The target was the LexA repressor from Actinomadura.

Target sequence: MDWAKIIKGRALIRAEVTGASMLPALRPGDRLVVLSGGDVAAGDLVVARRPDDPETVIVKRATFRDGDGWWLESDNQDAPGRRDSWDFGAVPDGRVLGRAVARYRPLRRVGLLRRARR

Starting nanobody, numbered sequentially along its chain: QVQLQESGGGSVQAGGSLTLSCAASGYTENVIVFGWFRQAPGKENEGVAAILSYDDDPTYADSVKGRFTISRDNAKDTVYLRMNSLKPEDTAIYYCASITFDSYDDGVAMYWGQGTQVTVSS

Predicted starting complex, target first:
């Protein structure tokens, strides 16, 4: 995690996507803006510390609230080595760093990251 | 709600230089990303350069690396695009854009300027 700016009481965090677990929405090497401090909703891209390995930061899709946490799922269930809430259960709110709201690199994919529709 | 206004466009000979400015007004403290985009006749809009509002690590399209420099002056709420070694292929309407925090939706929104024409003659 890199230096964060505070905007309206929210930290702005930079993250880089590694691995293929969120294809096609996120590609390896994508650079993201993560907005902390707001409420997570179903369909959001959530950045969190992995509950079974807190040194590992993950980005996954929030599917439903489960107690005091969120069930987080990979968009690409066929990705090699992927782990999500099917492997480690719901991710507690205290492990959530924020929502990925924009991609700022690479330039050809700069733009807003939309909540998944249902 | 951020408003963006570009200036500095015009006509130059190939090999020449121009500097574009983008003045931001409104809730400028909410800006997260500034970017320059361009659209040439008959072509799709393409990203040229982008910079975070709080970081000095800009990114560039391959076609402009080494020739163009994006910078910002946060005290003036202004973003610049210094364009050197201009080529006829750089002829386009250049747009300033921002990705900005939007408290209305507890998220982000994208804002665009009106564009400024750059014409490079061979």
């Amino acid at each position: 995690m890199d230096w964060a700016k505070i905007i309206k009481g929210r930290a702005l965090i930079r993250a880089e996507v590694t691995g293929a677990s969120m294809l096609p929405a996120l590609r390896p090497g994508d650079r993201l803006v993560v907005l902390s401090g707001g409420d997570v909703a179903a369909g959001d891209l959530v950045v969190a510390r992995r509950p079974d390995d807190p040194e590992t930061v993950i980005v996954k899709r929030a599917t439903f609230r489960d107690g005091d946490g969120w069930w987080l799922e990979s968009d690409n269930q066929d990705a090699p080595g992927r782990r999500d809430s099917w492997d480690f259960g719901a991710v507690p709110d205290g492990r959530v760093l924020g929502r990925a709201v924009a991609r700022y690199r690479p330039l050809r994919r700069v733009g807003l990251l939309r909540r998944a529709r249902r | 709600q951020v408003q963006l206004q570009e200036s500095g466009g015009g006509s130059v000979q190939a090999g020449g230089s121009l500097t574009l400015s983008c003045a931001a007004s409104g809730y400028t403290e909410n800006v997260i990303v500034f970017g320059w985009f361009r659209q040439a006749p008959g072509k799709e809009n393409e990203g040229v350069a982008a910079i975070l509002s709080y970081d000095d690590d800009p990114t560039y399209a391959d076609s402009v690396k080494g020739r163009f420099t994006i910078s910002r002056d946060n005290a003036k709420d202004t973003v610049y695009l210094r364009m050197n070694s201009l080529k006829p292929e750089d002829t386009a309407i250049y747009y300033c854009a921002s990705i900005t925090f939007d408290s209305y939706d507890d998220g982000v929104a994208m804002y665009w300027g009106q564009g400024t024409q750059v014409t490079v003659s061979s």

All structures and binding outcomes here were computed, and none was tested by experiment.

## Design 1: P58S, V108I and A109I

In the nanobody's CDR2, Pro58 grazed the target's Arg105. In CDR3, Val108 packed against the target's Val101 and Leu112, while Ala109 brushed Leu112. Together, the substitutions were predicted to weaken binding sharply, so the starting sequence remained the running best.

The new side chains kept the same partners. Elsewhere, the binder's Asp57 gained bonds to Arg14 and Tyr104, and Ser103 replaced Phe101 against the target's Lys8. These shifts did not explain so large a drop.

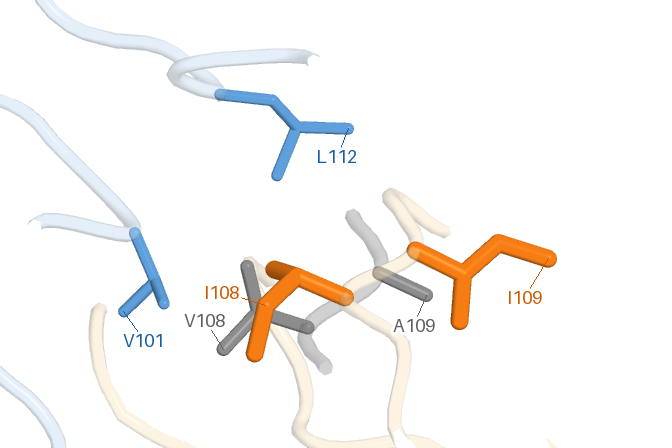
V108I and A109I beside the target's Val101 and Leu112, with old side chains in gray, new ones in orange and target residues in blue. Here and below, any dashes link polar atoms that lie close in one sampled model; the text goes by what most predictions agree on, which may be fewer bonds.

## Design 2: E29D, I32T and D57R

In CDR1, Glu29 lightly touched the target's Lys5, Ile7 and Lys8, and Ile32 rested on its Leu12 and Val33. In CDR2, Asp57 formed a salt bridge with the target's Arg105. Predicted binding was far weaker, and the design was dropped.

No reliable bound arrangement emerged. Putting arginine opposite arginine, or polar threonine on a hydrophobic patch, could each have contributed.

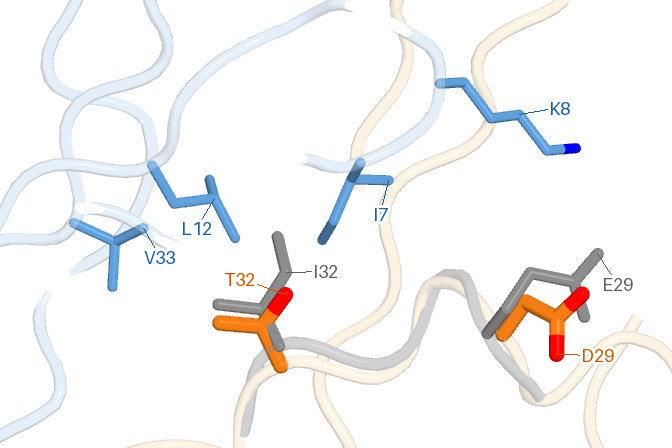
I32T and E29D with the target's Ile7, Lys8, Leu12 and Val33.

## Design 3: D57S

Here only Asp57, the partner of the target's Arg105, changed. Serine was predicted to weaken binding greatly and was not kept.

Ser57 merely skimmed Arg14 and Arg105, and the binder's Tyr54 lost its packing on the target's Leu12. A small neutral side chain apparently could not replace a negative charge near these arginines.

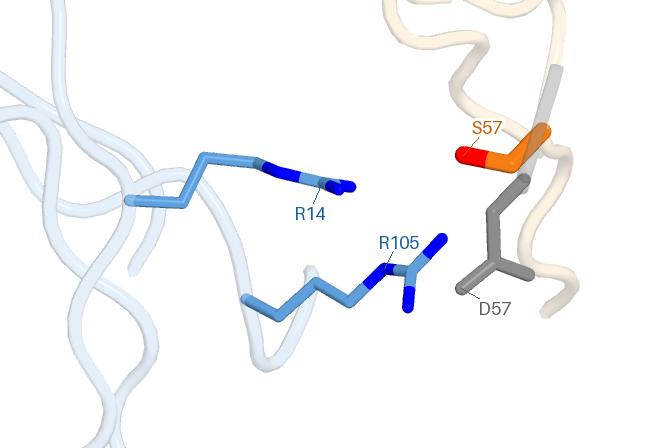
D57S near the target's Arg14 and Arg105.

## Design 4: D57L

The same salt-bridging aspartate became leucine. This substitution was predicted to weaken binding, leaving the running best unchanged.

Leu57 only grazed the target's Arg14, and the binder's Ser53 lost its hydrogen bond to Lys5. With both a polar and a hydrophobic replacement falling short, charge was probably what mattered.

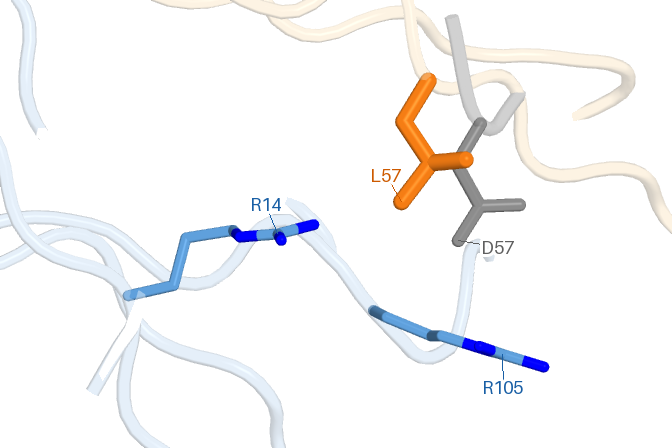
D57L near the target's Arg14 and Arg105.

## Design 5: D106G

Asp106 in CDR3 formed salt bridges with the target's Arg10 and Arg99, plus a backbone hydrogen bond to Arg99. With glycine there, predicted binding weakened, and the aspartate stayed.

The backbone bond survived but the salt bridges disappeared, suggesting that this basic patch also rewarded an acidic side chain.

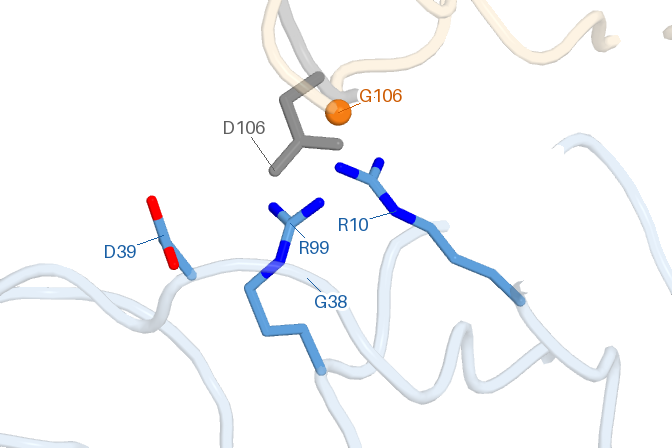
D106G with the target's Arg10, Gly38, Asp39 and Arg99.

## Design 6: I99V

Ile99 in CDR3 packed against the target's Ala102, Gly111 and Leu112. Shortening it to valine was predicted to weaken binding severely, so isoleucine was retained.

Val99 reached only Leu112. Isoleucine's extra carbon probably filled space that valine left empty.

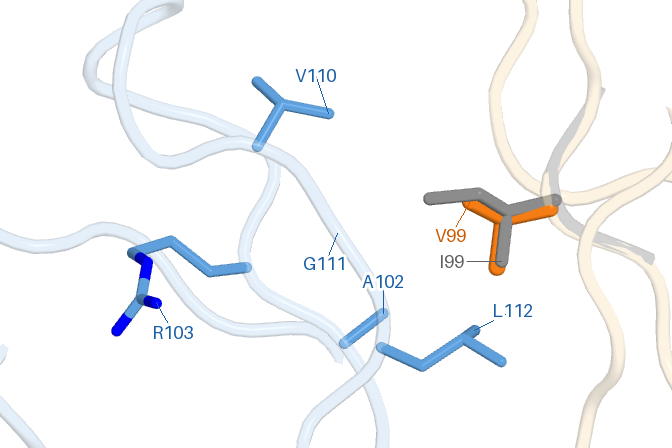
I99V among the target's Ala102, Gly111 and Leu112.

## Design 7: F101Y

The ring of Phe101 in CDR3 lay against the target's Lys8 and Leu35. Adding a hydroxyl was predicted to strengthen binding, and this design became the running best.

Tyr101 kept those contacts and also packed on Ile7, while the binder's Asp57 gained a salt bridge with the target's Arg31. A longer aromatic residue with a polar tip seemed to suit this mix of hydrophobic and basic neighbors.

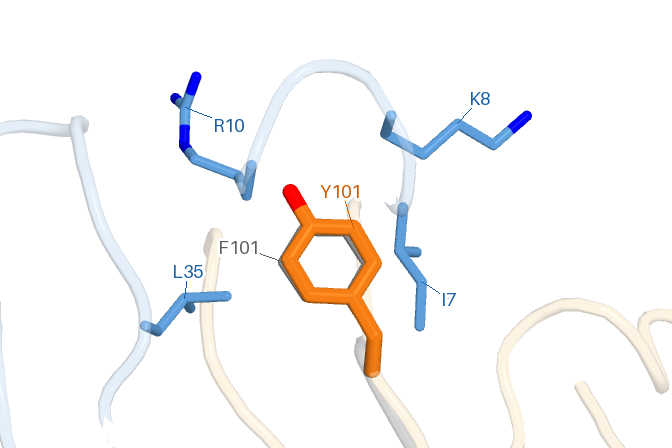
F101Y with the target's Ile7, Lys8, Arg10 and Leu35.

## Design 8: N30D, S53I and A109E

In the running best, Asn30 of CDR1 brushed the target's Ile7 and Lys8, Ser53 hydrogen-bonded to its Lys5, and Ala109 grazed its Leu112. The combination was predicted to strengthen binding, and all three substitutions joined F101Y in the new running best.

Asp30 formed a salt bridge with Lys8. Ile53 gave up the hydrogen bond, and Glu109 lightly touched Leu112 and Arg114. Extra negative charge facing a basic surface may have helped, though no substitution could be credited alone.

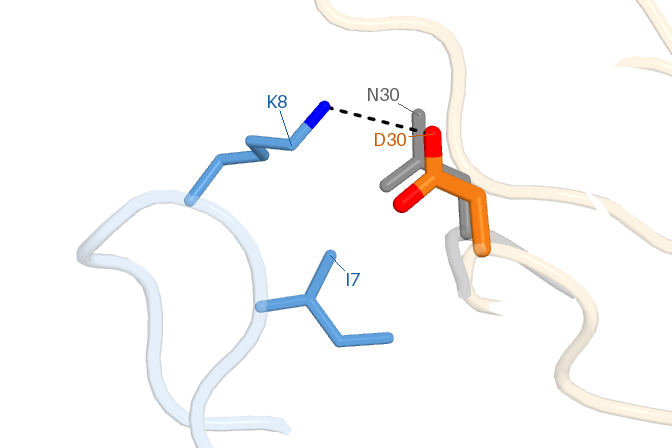
N30D beside the target's Ile7 and Lys8.

## Design 9: V31I, T100S and G107D

Neither Val31 in CDR1 nor Thr100 in CDR3 touched the target consistently, and Gly107 only skimmed its Leu35. Predicted binding was about the same, so the running best stood.

Ile31 and Ser100 made no lasting contact either. Asp107 brushed the target's Leu35, Arg99, Val101 and Arg114, probably too loosely to matter.

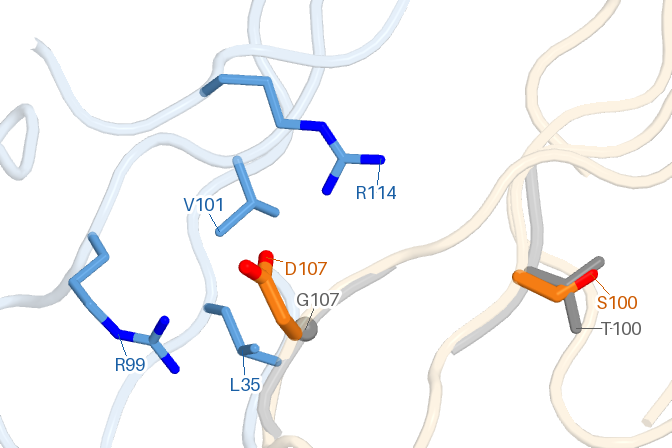
G107D and T100S with the target's Leu35, Arg99, Val101 and Arg114.

## Design 10: V31I, S103G and G107D

The substitutions at Val31 and at Gly107, near the target's Leu35, returned with one at Ser103, a CDR3 residue lacking steady contacts. They left predicted binding essentially unchanged and were not carried forward.

Ile31 and Gly103 stayed off the interface, but Asp107 formed a salt bridge with the target's Arg99 and packed on Arg115. That bridge may have added little because the binder's Asp106 already paired with Arg99 in the running best.

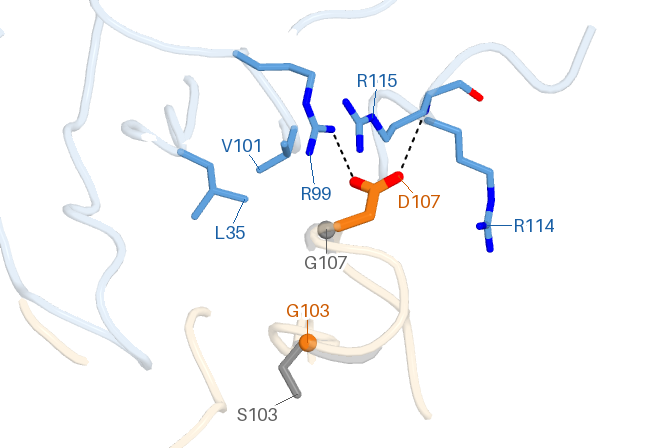
G107D and S103G with the target's Leu35, Arg99 and Arg115.

## Design 11: Y54N

Tyr54 in CDR2 packed on the target's Lys5 and Leu12. Asparagine made little difference to predicted binding, and tyrosine stayed.

Asn54 only grazed Ala4 and Lys5, and the binder's Pro58 lost a backbone hydrogen bond to Arg105. However, the binder's Glu29 gained a backbone bond to Lys5 and its Ile32 packed on Ile7, perhaps offsetting those losses.

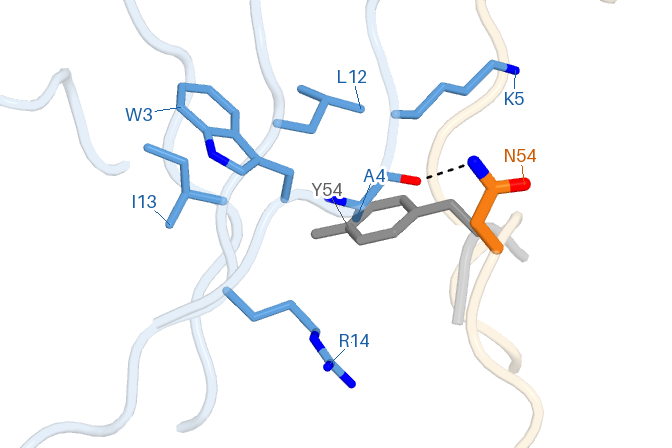
Y54N near the target's Ala4, Lys5 and Leu12.

## Design 12: Y54E, D55I and Y101H

Tyr54 rested on the target's Lys5 and Leu12, and neighboring Asp55 formed a salt bridge with its Arg14. Tyr101 by now packed on the target's Ile7, Lys8, Arg10 and Leu35. Replacing all three was predicted to weaken binding drastically, and the design was discarded.

Glu54 held only Lys5, Ile55 packed on Arg14 without a charge to pair with it, and His101 just brushed Leu35. A new hydrogen bond from the binder's Asp57 to Tyr104 apparently could not cover the combined losses.

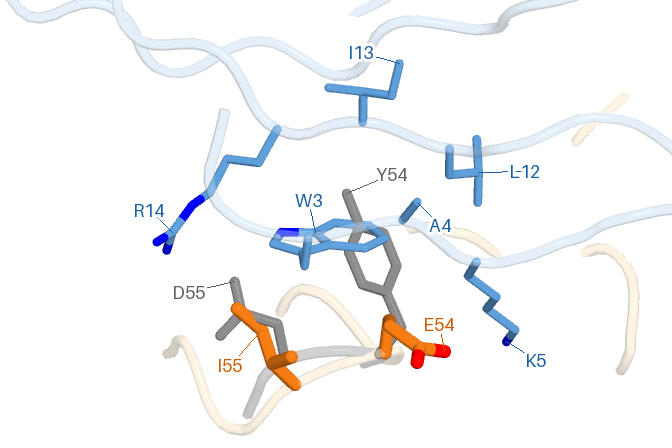
Y54E and D55I with the target's Lys5, Leu12 and Arg14.

## Design 13: L52F

Leu52 in CDR2 sat against the target's Arg14 and Tyr104. The larger phenylalanine was predicted to weaken binding, so leucine remained.

Phe52 kept both contacts and added Ala4, so lost contacts were not the explanation. The rigid ring may simply have fitted less comfortably.

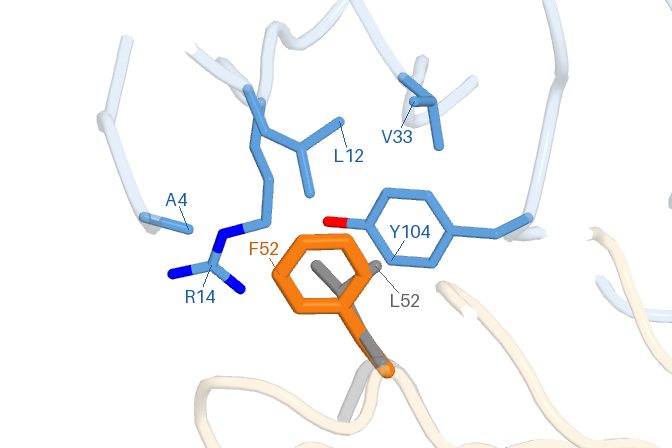
L52F with the target's Ala4, Arg14 and Tyr104.

## Design 14: Y54A, T59N and G107V

Tyr54 packed on the target's Lys5 and Leu12, Thr59 in CDR2 lay against its Arg105 and Leu107, and Gly107 grazed its Leu35. This set weakened predicted binding and was set aside.

Ala54 only skimmed Lys5, Asn59 kept threonine's partners, and Val107 had no steady contact. The binder's Ser103 gained packing on Lys8. The cause was unclear, since losing the Tyr54 ring had been tolerated with asparagine.

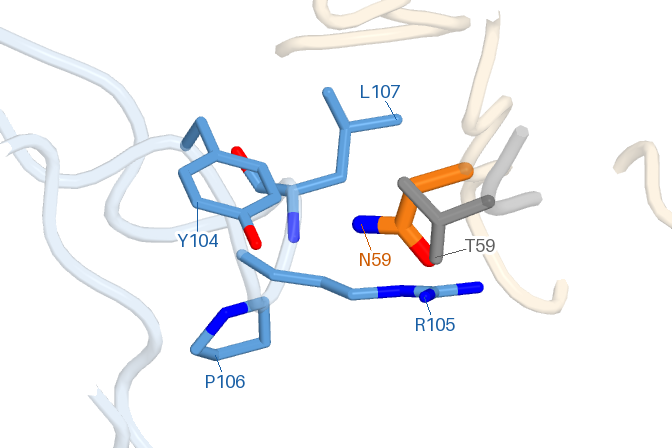
T59N beside the target's Arg105 and Leu107.

## Design 15: D30Y

Asp30 formed a salt bridge with the target's Lys8. Swapping in tyrosine was predicted to leave binding roughly where it was, and the running best kept its aspartate.

Tyr30 packed on Ile7 and Lys8. Lysine offers a hydrocarbon stem as well as a charged tip, so packing plausibly stood in for charge pairing.

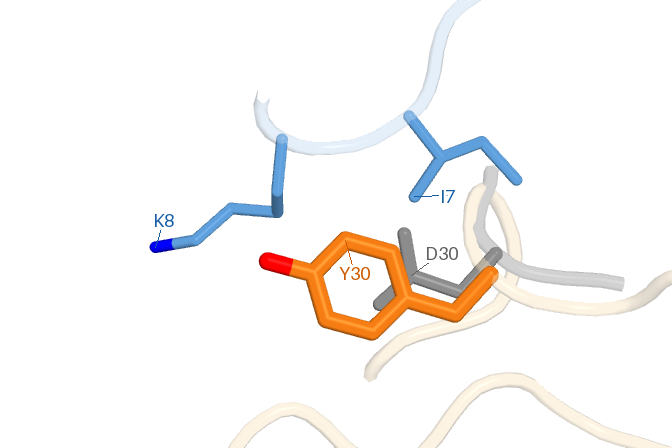
D30Y beside the target's Ile7 and Lys8.

## Design 16: D30N, L52F and Y54S

Asp30 paired with the target's Lys8, Leu52 packed on its Arg14 and Tyr104, and Tyr54 on its Lys5 and Leu12. The substitutions were together predicted to weaken binding and were not adopted.

Asn30 and Ser54 made only glancing contacts, while Phe52 kept leucine's partners. The binder also lost Pro58's backbone bond to Arg105 and Ile99's packing on Leu112. L52F had been unfavorable alone, making it a likely contributor.

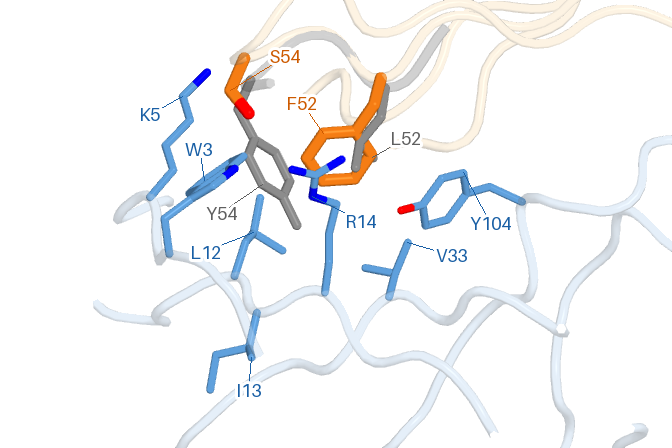
L52F and Y54S with the target's Lys5, Leu12, Arg14 and Tyr104.

## What this target wants

The best design overall was design 8, carrying N30D, S53I, F101Y and A109E. It had a confidently modelled interface and was predicted to bind far more strongly than the starting nanobody.

Final sequence: QVQLQESGGGSVQAGGSLTLSCAASGYTEDVIVFGWFRQAPGKENEGVAAILIYDDDPTYADSVKGRFTISRDNAKDTVYLRMNSLKPEDTAIYYCASITYDSYDDGVEMYWGQGTQVTVSS

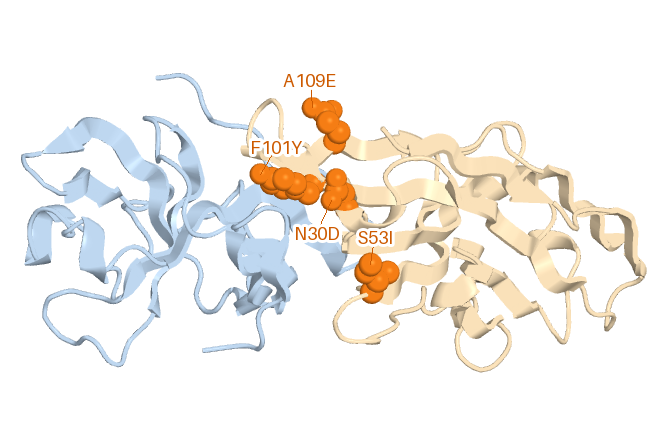
The final complex, with the target in pale blue, the binder in pale orange and side chains that differ from the start as orange spheres.

The predictions favor acidic side chains facing the target's arginines, especially binder Asp57 at Arg105 and Asp106 at Arg10 and Arg99. Binder Asp55 also paired with Arg14, though it was never changed alone. At position 30, either aspartate or tyrosine suited the target's Lys8.

They also favor closely fitted packing: binder Ile99 on Ala102 and Leu112, Leu52 on Arg14 and Tyr104, and Tyr101 across Ile7, Lys8, Arg10 and Leu35. The binder's Ile32, Phe37, Thr59, Val108 and Met110 supplied further packing, although their individual contributions were not isolated.

The predictions argue against removing the charge at binder position 57 or 106, shrinking Ile99, or enlarging Leu52 to phenylalanine. Conservative substitutions at positions 31, 100 and 103, tried in combinations, brought no predicted gain, and an added salt bridge or contact did not guarantee one.